Designing a minibinder against Klebsiella TolA

The target is the cell envelope integrity protein TolA from Klebsiella.

Target sequence: MTCLFAPSLGNLGSPTFPPEHSKIVVYAAQIRNAIVAEMYEPDAYKGKACSIRIYLQPDGSVNSATAKEGDAKLCKAAISAITRAKIPAAPDNETYQRVKNAALDFRL

Starting binder sequence: QSKEEIKEFFERLAEEIYRRLERRGLKGEIPGYKDEKNGYMPPAYYDPEDDEIILRIGDYSDEVIEALEEILEELQ

Predicted starting complex, target first:
């Protein structure tokens, strides 16, 4: 069972993670990195928060980004960064289906 | 896969990521960290009420971001 795929990750005591779940977190980190790369003057928003819902296409383009709540200036800057972000394509359809409707928690 | 199972998976993943950051000497540089388990804010988590993946867009140092990418690649 675990011998098929587990040896490359093998640390004693490490939990086993289904590959589809690890791909979700990797893709989420890629989305975050693409958006952060487009944030200007992040220090101006220290202590502020904004929650945004996004819809993605499989190629990584953003169909919509809607502020749910938060600091108005940070939310506007965050939506602008999301619009400019160069988000990579999802690695597969299963990952895309899980991440396509995501919430972003901006806490700078 | 039930929403509770997804939630448990993300919680287990957050704990493993924390452990690996700790081995790299980075636990004191994690935003929101206050003790070994209760202060860590993972880069991604699951909200079962809204059935959403929530992505933390935060004040992570470049060193922490690089470590997270390495750890997540190790866990694939």
């Amino acid at each position: 069972m675990t011998c098929l795929f587990a040896p490359s990750l093998g640390n004693l005591g490490s939990p086993t993670f289904p590959p589809e779940h690890s791909k979700i977190v990797v893709y989420a980190a890629q989305i975050r990195n693409a958006i952060v790369a487009e944030m200007y003057e992040p220090d101006a928003y220290k202590g502020k928060a904004c929650s945004i819902r996004i819809y993605l296409q499989p190629d990584g383009s953003v169909n919509s980004a809607t502020a749910k709540e938060g600091d108005a200036k940070l939310c506007k800057a965050a939506i602008s960064a999301i619009t400019r972000a160069k988000i990579p394509a999802a690695p597969d359809n299963e990952t895309y289906q899980r991440v396509k409707n995501a919430a972003l928690d901006f806490r700078l | 896969q039930s929403k509770e199972e997804i939630k448990e998976f993300f919680e287990r993943l957050a704990e493993e990521i924390y452990r690996r950051l700790e081995r790299r000497g980075l636990k004191g540089e994690i935003p929101g960290y206050k003790d070994e388990k209760n202060g860590y804010m993972p880069p991604a988590y699951y909200d079962p009420e809204d059935d959403e993946i929530i992505l933390r867009i935060g004040d992570y140092s470049d060193e922490v971001i690089e470590a997270l990418e390495e750890i997540l690649e190790e866990l694939q």

All structures and binding effects described here are computed rather than measured.

Say we engineer R56N into the binder. Is the prediction a gain, a loss, or no real change in binding? No real change. Arg56, on the binder's second strand, rests against target Arg107, whereas the shorter asparagine only grazes target Arg32 and Asp105. New contacts form elsewhere, and the salt bridge from binder Asp51 to target Arg98 disappears at no net cost. The starting design remains the parent sequence, on which variants are built until one improves on it.

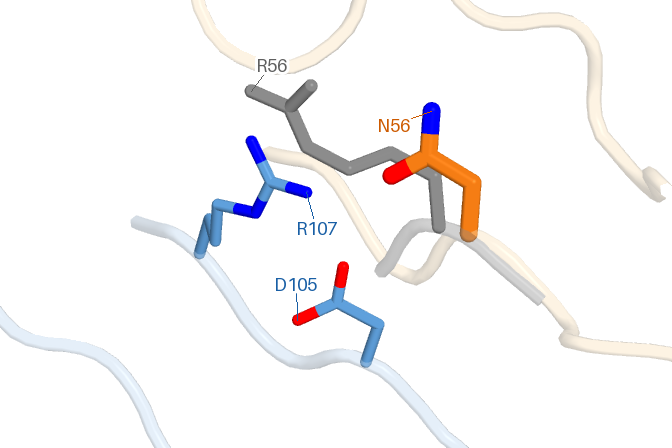
R56N beside target Asp105 and Arg107, with the old side chain in gray, the new one in orange and target residues in blue. Dashes in these pictures mark polar contacts in a single prediction; a bond that most other predictions lack is treated as absent in the text.

Does the variant with R23W, Y60W and E69Y lose predicted affinity for the target? No, it is preserved. Binder position 23 makes no lasting contact as either residue, and Trp60 lies against target Arg32 as the tyrosine does. Tyr69 gives up the glutamate's faint touch on target Asn33. The added aromatic bulk finds no new partners, and the parent sequence stays.

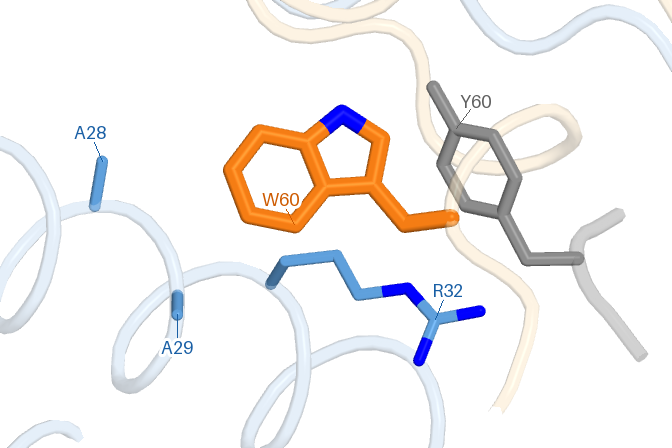
Y60W near target Ala28, Ala29 and Arg32, with the old binder overlaid on the new pose.

True or false: F9L with D51K is predicted to make a weaker binder. True, and the pair is dropped. In the parent sequence, Phe9 on the first helix sits against target Phe17 and His21, while Asp51 pairs with target Arg98. Lysine would put like charges together, but the variant cannot be placed reliably on the target, and either mutation could be responsible.

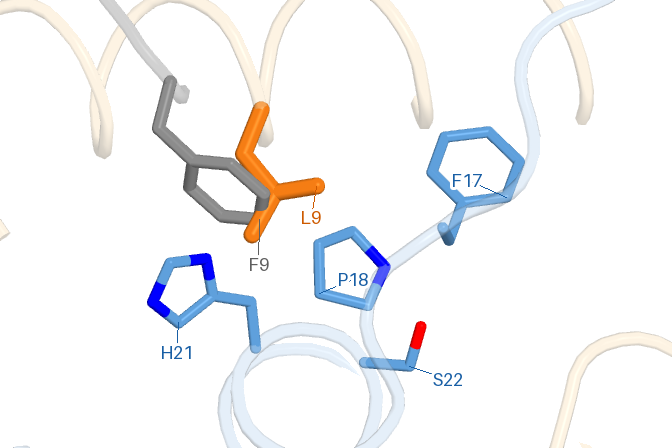
F9L with target Phe17, Pro18, His21 and Ser22.

Is the variant with F9E and I57F predicted to bind more strongly? No, it appears comparable and is not kept. Binder Glu9 retains target His21 but loses Phe17. Binder Phe57 preserves the isoleucine's contacts and also reaches target Ile31, Ile35 and Leu104. However, the binder shifts, and its Ile53 loses backbone hydrogen bonding to target Ala103. Extra hydrophobic packing may be offset by poorer pairing between the binder's strand and the target's.

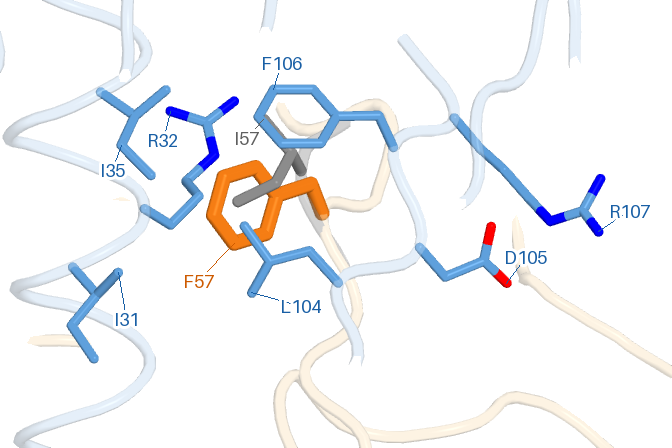
I57F among target Ile31, Arg32, Ile35, Leu104 and Phe106.

Could you say whether, after D51L, the binder is expected to attach better than before? No, less well, so Asp51 stays. Leucine cannot form the salt bridge to target Arg98, and no dependable binding mode emerges. Earlier variants lose that bridge harmlessly, so its absence is an incomplete explanation. A hydrophobic side chain may also be a poor match for this polar spot.

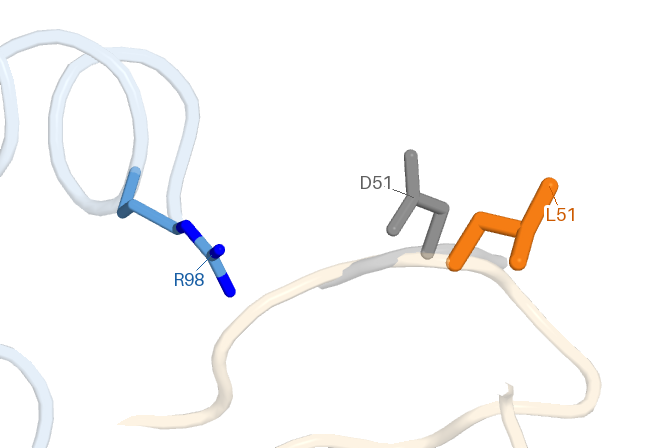
D51L beside target Arg98.

Suppose we put L72A into the binder. Does modelled binding rise, fall or hold steady? It holds steady. Leu72, on the binder's second helix, only skims target Val25 and Ala29, and alanine settles against target Val26 instead. The leucine seems to contribute little in this arrangement, and the parent sequence is unchanged.

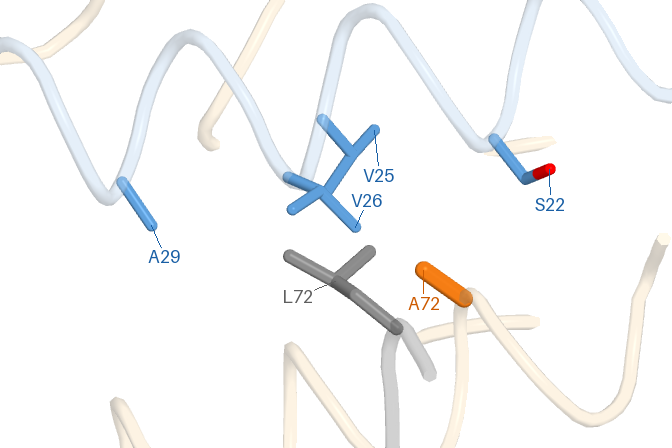
L72A with target Ser22, Val25, Val26 and Ala29.

Does the variant with F9Y and L55N lose affinity? Yes, a large loss is predicted, and it is discarded. Binder Leu55 nestles among target Ala28, Ile31 and Leu104 while its backbone bonds to target Ala103 and Asp105. The variant has no reliable placement. Burying a polar amide in that hydrophobic patch is a plausible cause, though the hydroxyl added at binder position 9 may contribute.

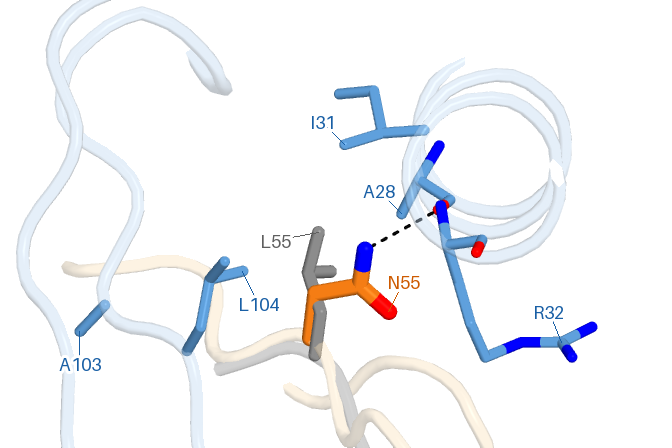
L55N among target Ala28, Ile31, Arg32, Ala103 and Leu104.

True or false: Q1Y, D51E and D59Y together weaken computed binding. True, so none is kept. In the parent sequence, Gln1 hydrogen-bonds to target His21, and Asp51 and Asp59 form salt bridges with target Arg98 and Lys46, respectively. The tyrosines replace smaller polar groups with rings, and glutamate extends the charge farther out. The variant's position is too uncertain to show which change matters.

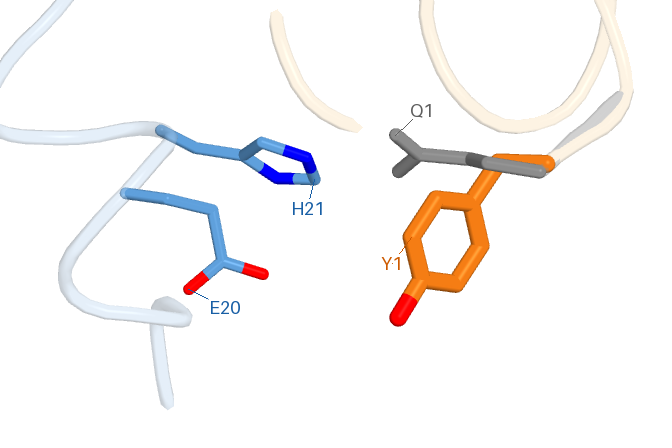
Q1Y near target Glu20 and His21, with the variant overlaid on the earlier design's pose.

Is the E69F variant predicted to bind more strongly? No, it appears comparable. Binder Glu69 hardly reaches target Asn33, whereas phenylalanine lies against both Asn33 and Ala29. Meanwhile, binder Gln76 leaves target Val26. The second helix may simply be trading contacts, and the parent sequence stands.

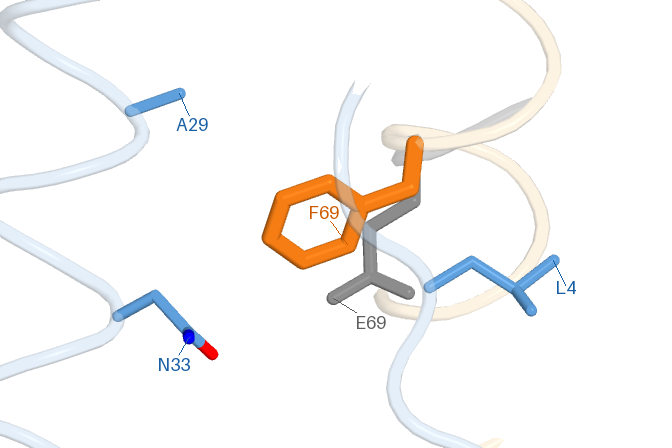
E69F near target Leu4, Ala29 and Asn33, with the old binder overlaid on the new pose.

After Y46W and Q76H, would you expect the binder to attach better? It is predicted to attach less well, and both mutations are dropped. Binder Tyr46 lightly touches target Arg98, and binder Gln76 rests on target Val26. With no trustworthy arrangement for the variant, these contacts do not explain the loss.

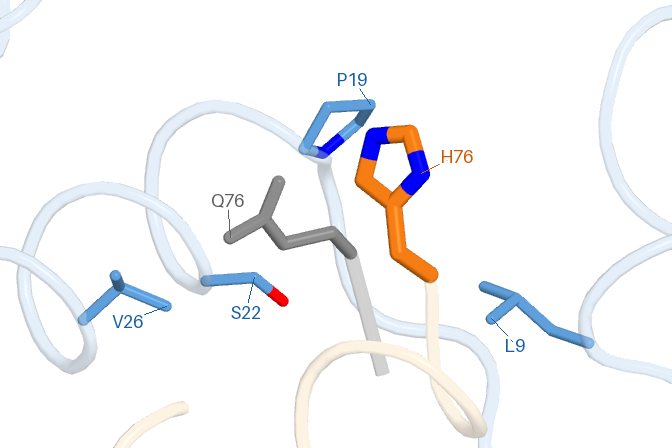
Q76H near target Ser22 and Val26, with the variant overlaid on the earlier design's pose.

Say we engineer F9E, A44E and D59N into the binder. Gain, loss, or no real change? A predicted gain, and this becomes the parent sequence. Ala44, on the binder's first strand, has no steady partner, but Glu44 forms a salt bridge with target Arg32 and lies against Ala28 and Ala29. Binder Asn59 exchanges the salt bridge to target Lys46 for a hydrogen bond to Asp43 and packing on Pro42 and Leu108. A neutral amide plausibly suits that acidic neighbor better than aspartate would.

Binder Glu9 trades aromatic packing for a hydrogen bond to target Ser22. The whole binder also shifts, bringing its Phe10 onto target Ala28 and taking its Tyr60 off target Arg32. No single mutation can be given the credit.

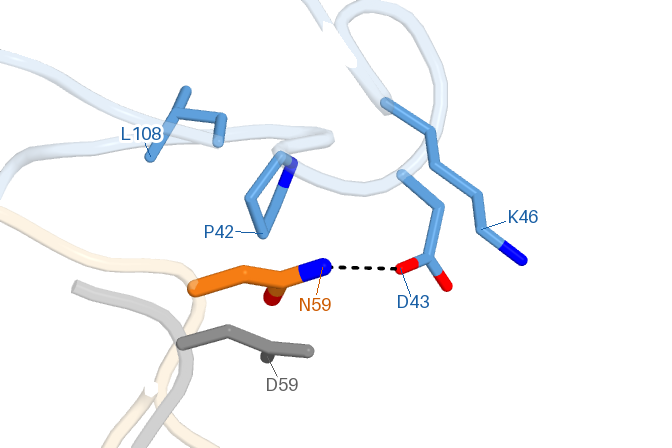
D59N with target Pro42, Asp43, Lys46 and Leu108.

Does the G58A variant lose affinity for the target? No, it gains predicted affinity and is carried forward. Both glycine and alanine in this binder loop only brush target Arg107 and Leu108. Nearby, binder Leu55 picks up target Arg32, while binder Arg56 loses a salt bridge to target Asp105. Direct contacts explain little here, but alanine restricts backbone freedom and may steady the end of the strand.

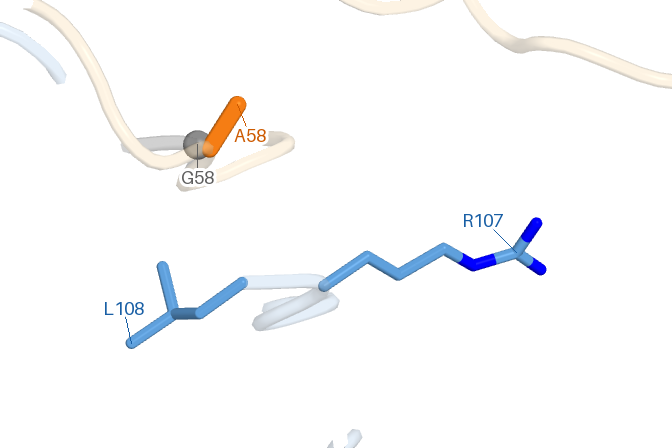
G58A beside target Arg107 and Leu108.

True or false: I57V makes this a weaker binder. False, it is predicted to become stronger, and Val57 joins the parent sequence. Valine loses the isoleucine's contact with target Ile35 but keeps Val36, Phe106 and the backbone bonds to Asp105 and Arg107. Binder Ile65 and Leu68 now engage target Asn33. The smaller side chain, still branched and well suited to a strand, may let the second helix settle closer.

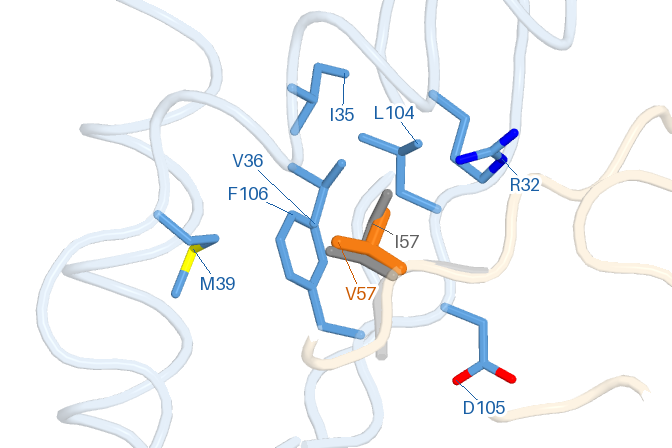
I57V among target Ile35, Val36, Asp105 and Phe106.

Is L72A, made in the current parent sequence, predicted to bind more strongly? No, it appears far weaker, so Leu72 stays. The leucine now sits against target Ala29 and Gln30, whereas alanine merely grazes target Val26. Binder Glu9 also loses its bond to target Ser22, and binder Phe10 leaves target Ala28. A mutation tolerated in the starting design is costly here, probably because the leucine has since become part of the interface.

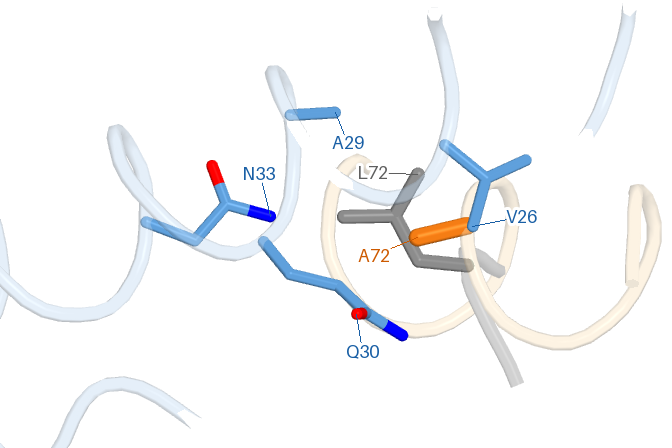
L72A with target Val26, Ala29, Gln30 and Asn33.

Could you say whether, after I54V and E69I, the binder attaches better than before? Yes, it is predicted to, and both mutations are kept. Binder Val54 rests on target Ala103 and binder Ile69 on target Asn33, where the previous residues make only glancing contact. Binder Phe10 and Gln76 also regain target Ile24 and Val26, respectively, although some other contacts lapse. A closer fit may explain the gain, but the mutations' shares cannot be separated.

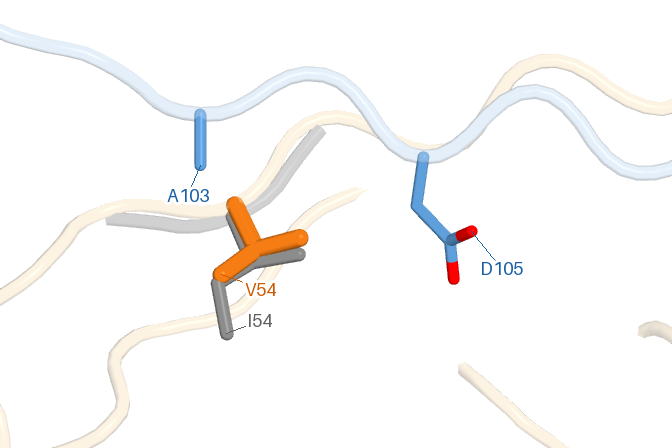
I54V beside target Ala103 and Asp105.

Suppose we introduce P43Y, R56A and A58Y. Gain, loss, or no real change in computed binding? A large loss, and the variant is discarded. The original residues touch the target only lightly. In the variant, the binder sits differently, with its Tyr43 against target His21, Ile24 and Val25, its Tyr58 on target Asp105, and its Ala56 without a steady partner. The bulky rings may not fit the previous arrangement, and losing proline could alter the loop.

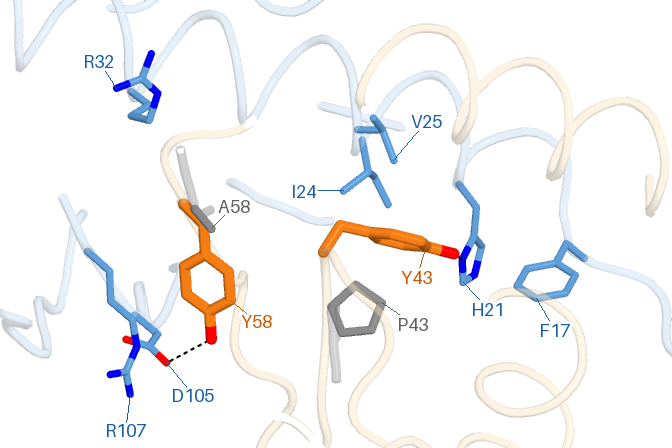
P43Y and A58Y with target His21, Ile24, Val25 and Asp105, the old binder overlaid on the new pose.

Does the V57I variant lose affinity for the target? Yes, predicted affinity falls, and Val57 stays. Isoleucine keeps all of the valine's contacts and adds target Arg32 and Ile35. Touching more residues need not mean fitting better, and the extra carbon may crowd the target helix. The reversal agrees with the earlier preference for valine.

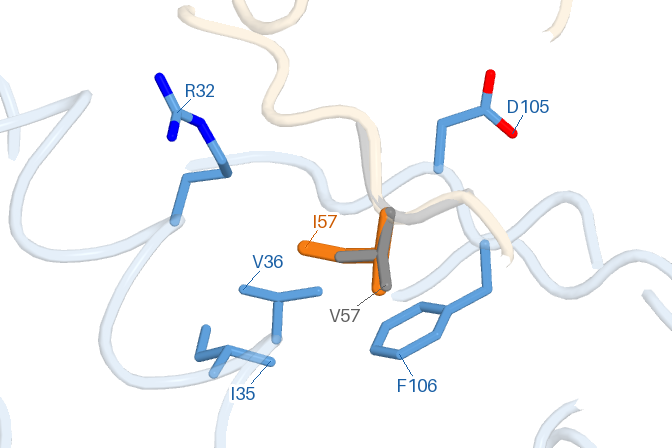
V57I among target Arg32, Ile35, Val36, Asp105 and Phe106.

True or false: L55H is expected to weaken binding. True, by a wide margin, and it is not kept. Binder Leu55 fits against target Ala28, Ile31, Arg32 and Leu104, while the histidine variant finds no dependable placement. A polar ring probably suits this largely hydrophobic site poorly. This single mutation also supports the suspicion that L55N contributes to the earlier large loss.

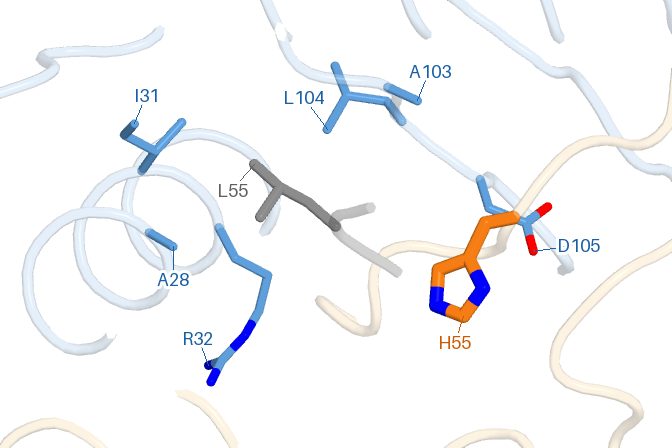
L55H near target Ala28, Ile31, Arg32 and Leu104, with the variant overlaid on the earlier design's pose.

The best design overall carries F9E, A44E, I54V, I57V, G58A, D59N and E69I. It is predicted to bind far better than the starting design, with a confidently modelled interface.

Final binder sequence: QSKEEIKEEFERLAEEIYRRLERRGLKGEIPGYKDEKNGYMPPEYYDPEDDEIVLRVANYSDEVIEALIEILEELQ

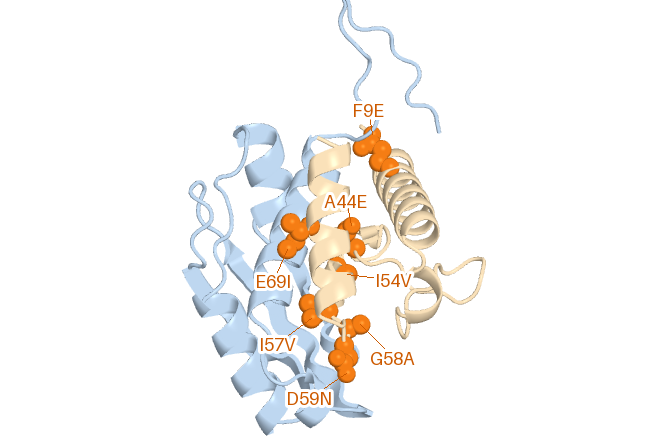
The final complex, with the target in pale blue, the binder in pale orange and side chains that differ from the start as orange spheres.

The predictions favor a binder whose strand pairs its backbone, at positions 53, 55 and 57, with target Ala103, Asp105 and Arg107. Along that strand, they favor leucine at 55 for the hydrophobic patch around target Ile31 and Leu104, and a compact valine at 57 against target Val36 and Phe106, followed by alanine at 58. The binder's helices add packing, with Phe10 and Leu13 around target Val25, and especially Leu72 against target Ala29 and Gln30. Binder Val54 and Ile69 are favored as a pair.

Around this core, the predictions favor matched polar groups: binder Asp51 near target Arg98 and, as a set, binder Glu9, Glu44 and Asn59 facing target Ser22, Arg32 and Asp43, respectively. They argue against polar residues at binder position 55, replacing Asp51, lengthening Val57 and trimming Leu72 once it is engaged. Extra aromatic bulk brings no predicted gain in any variant that includes it.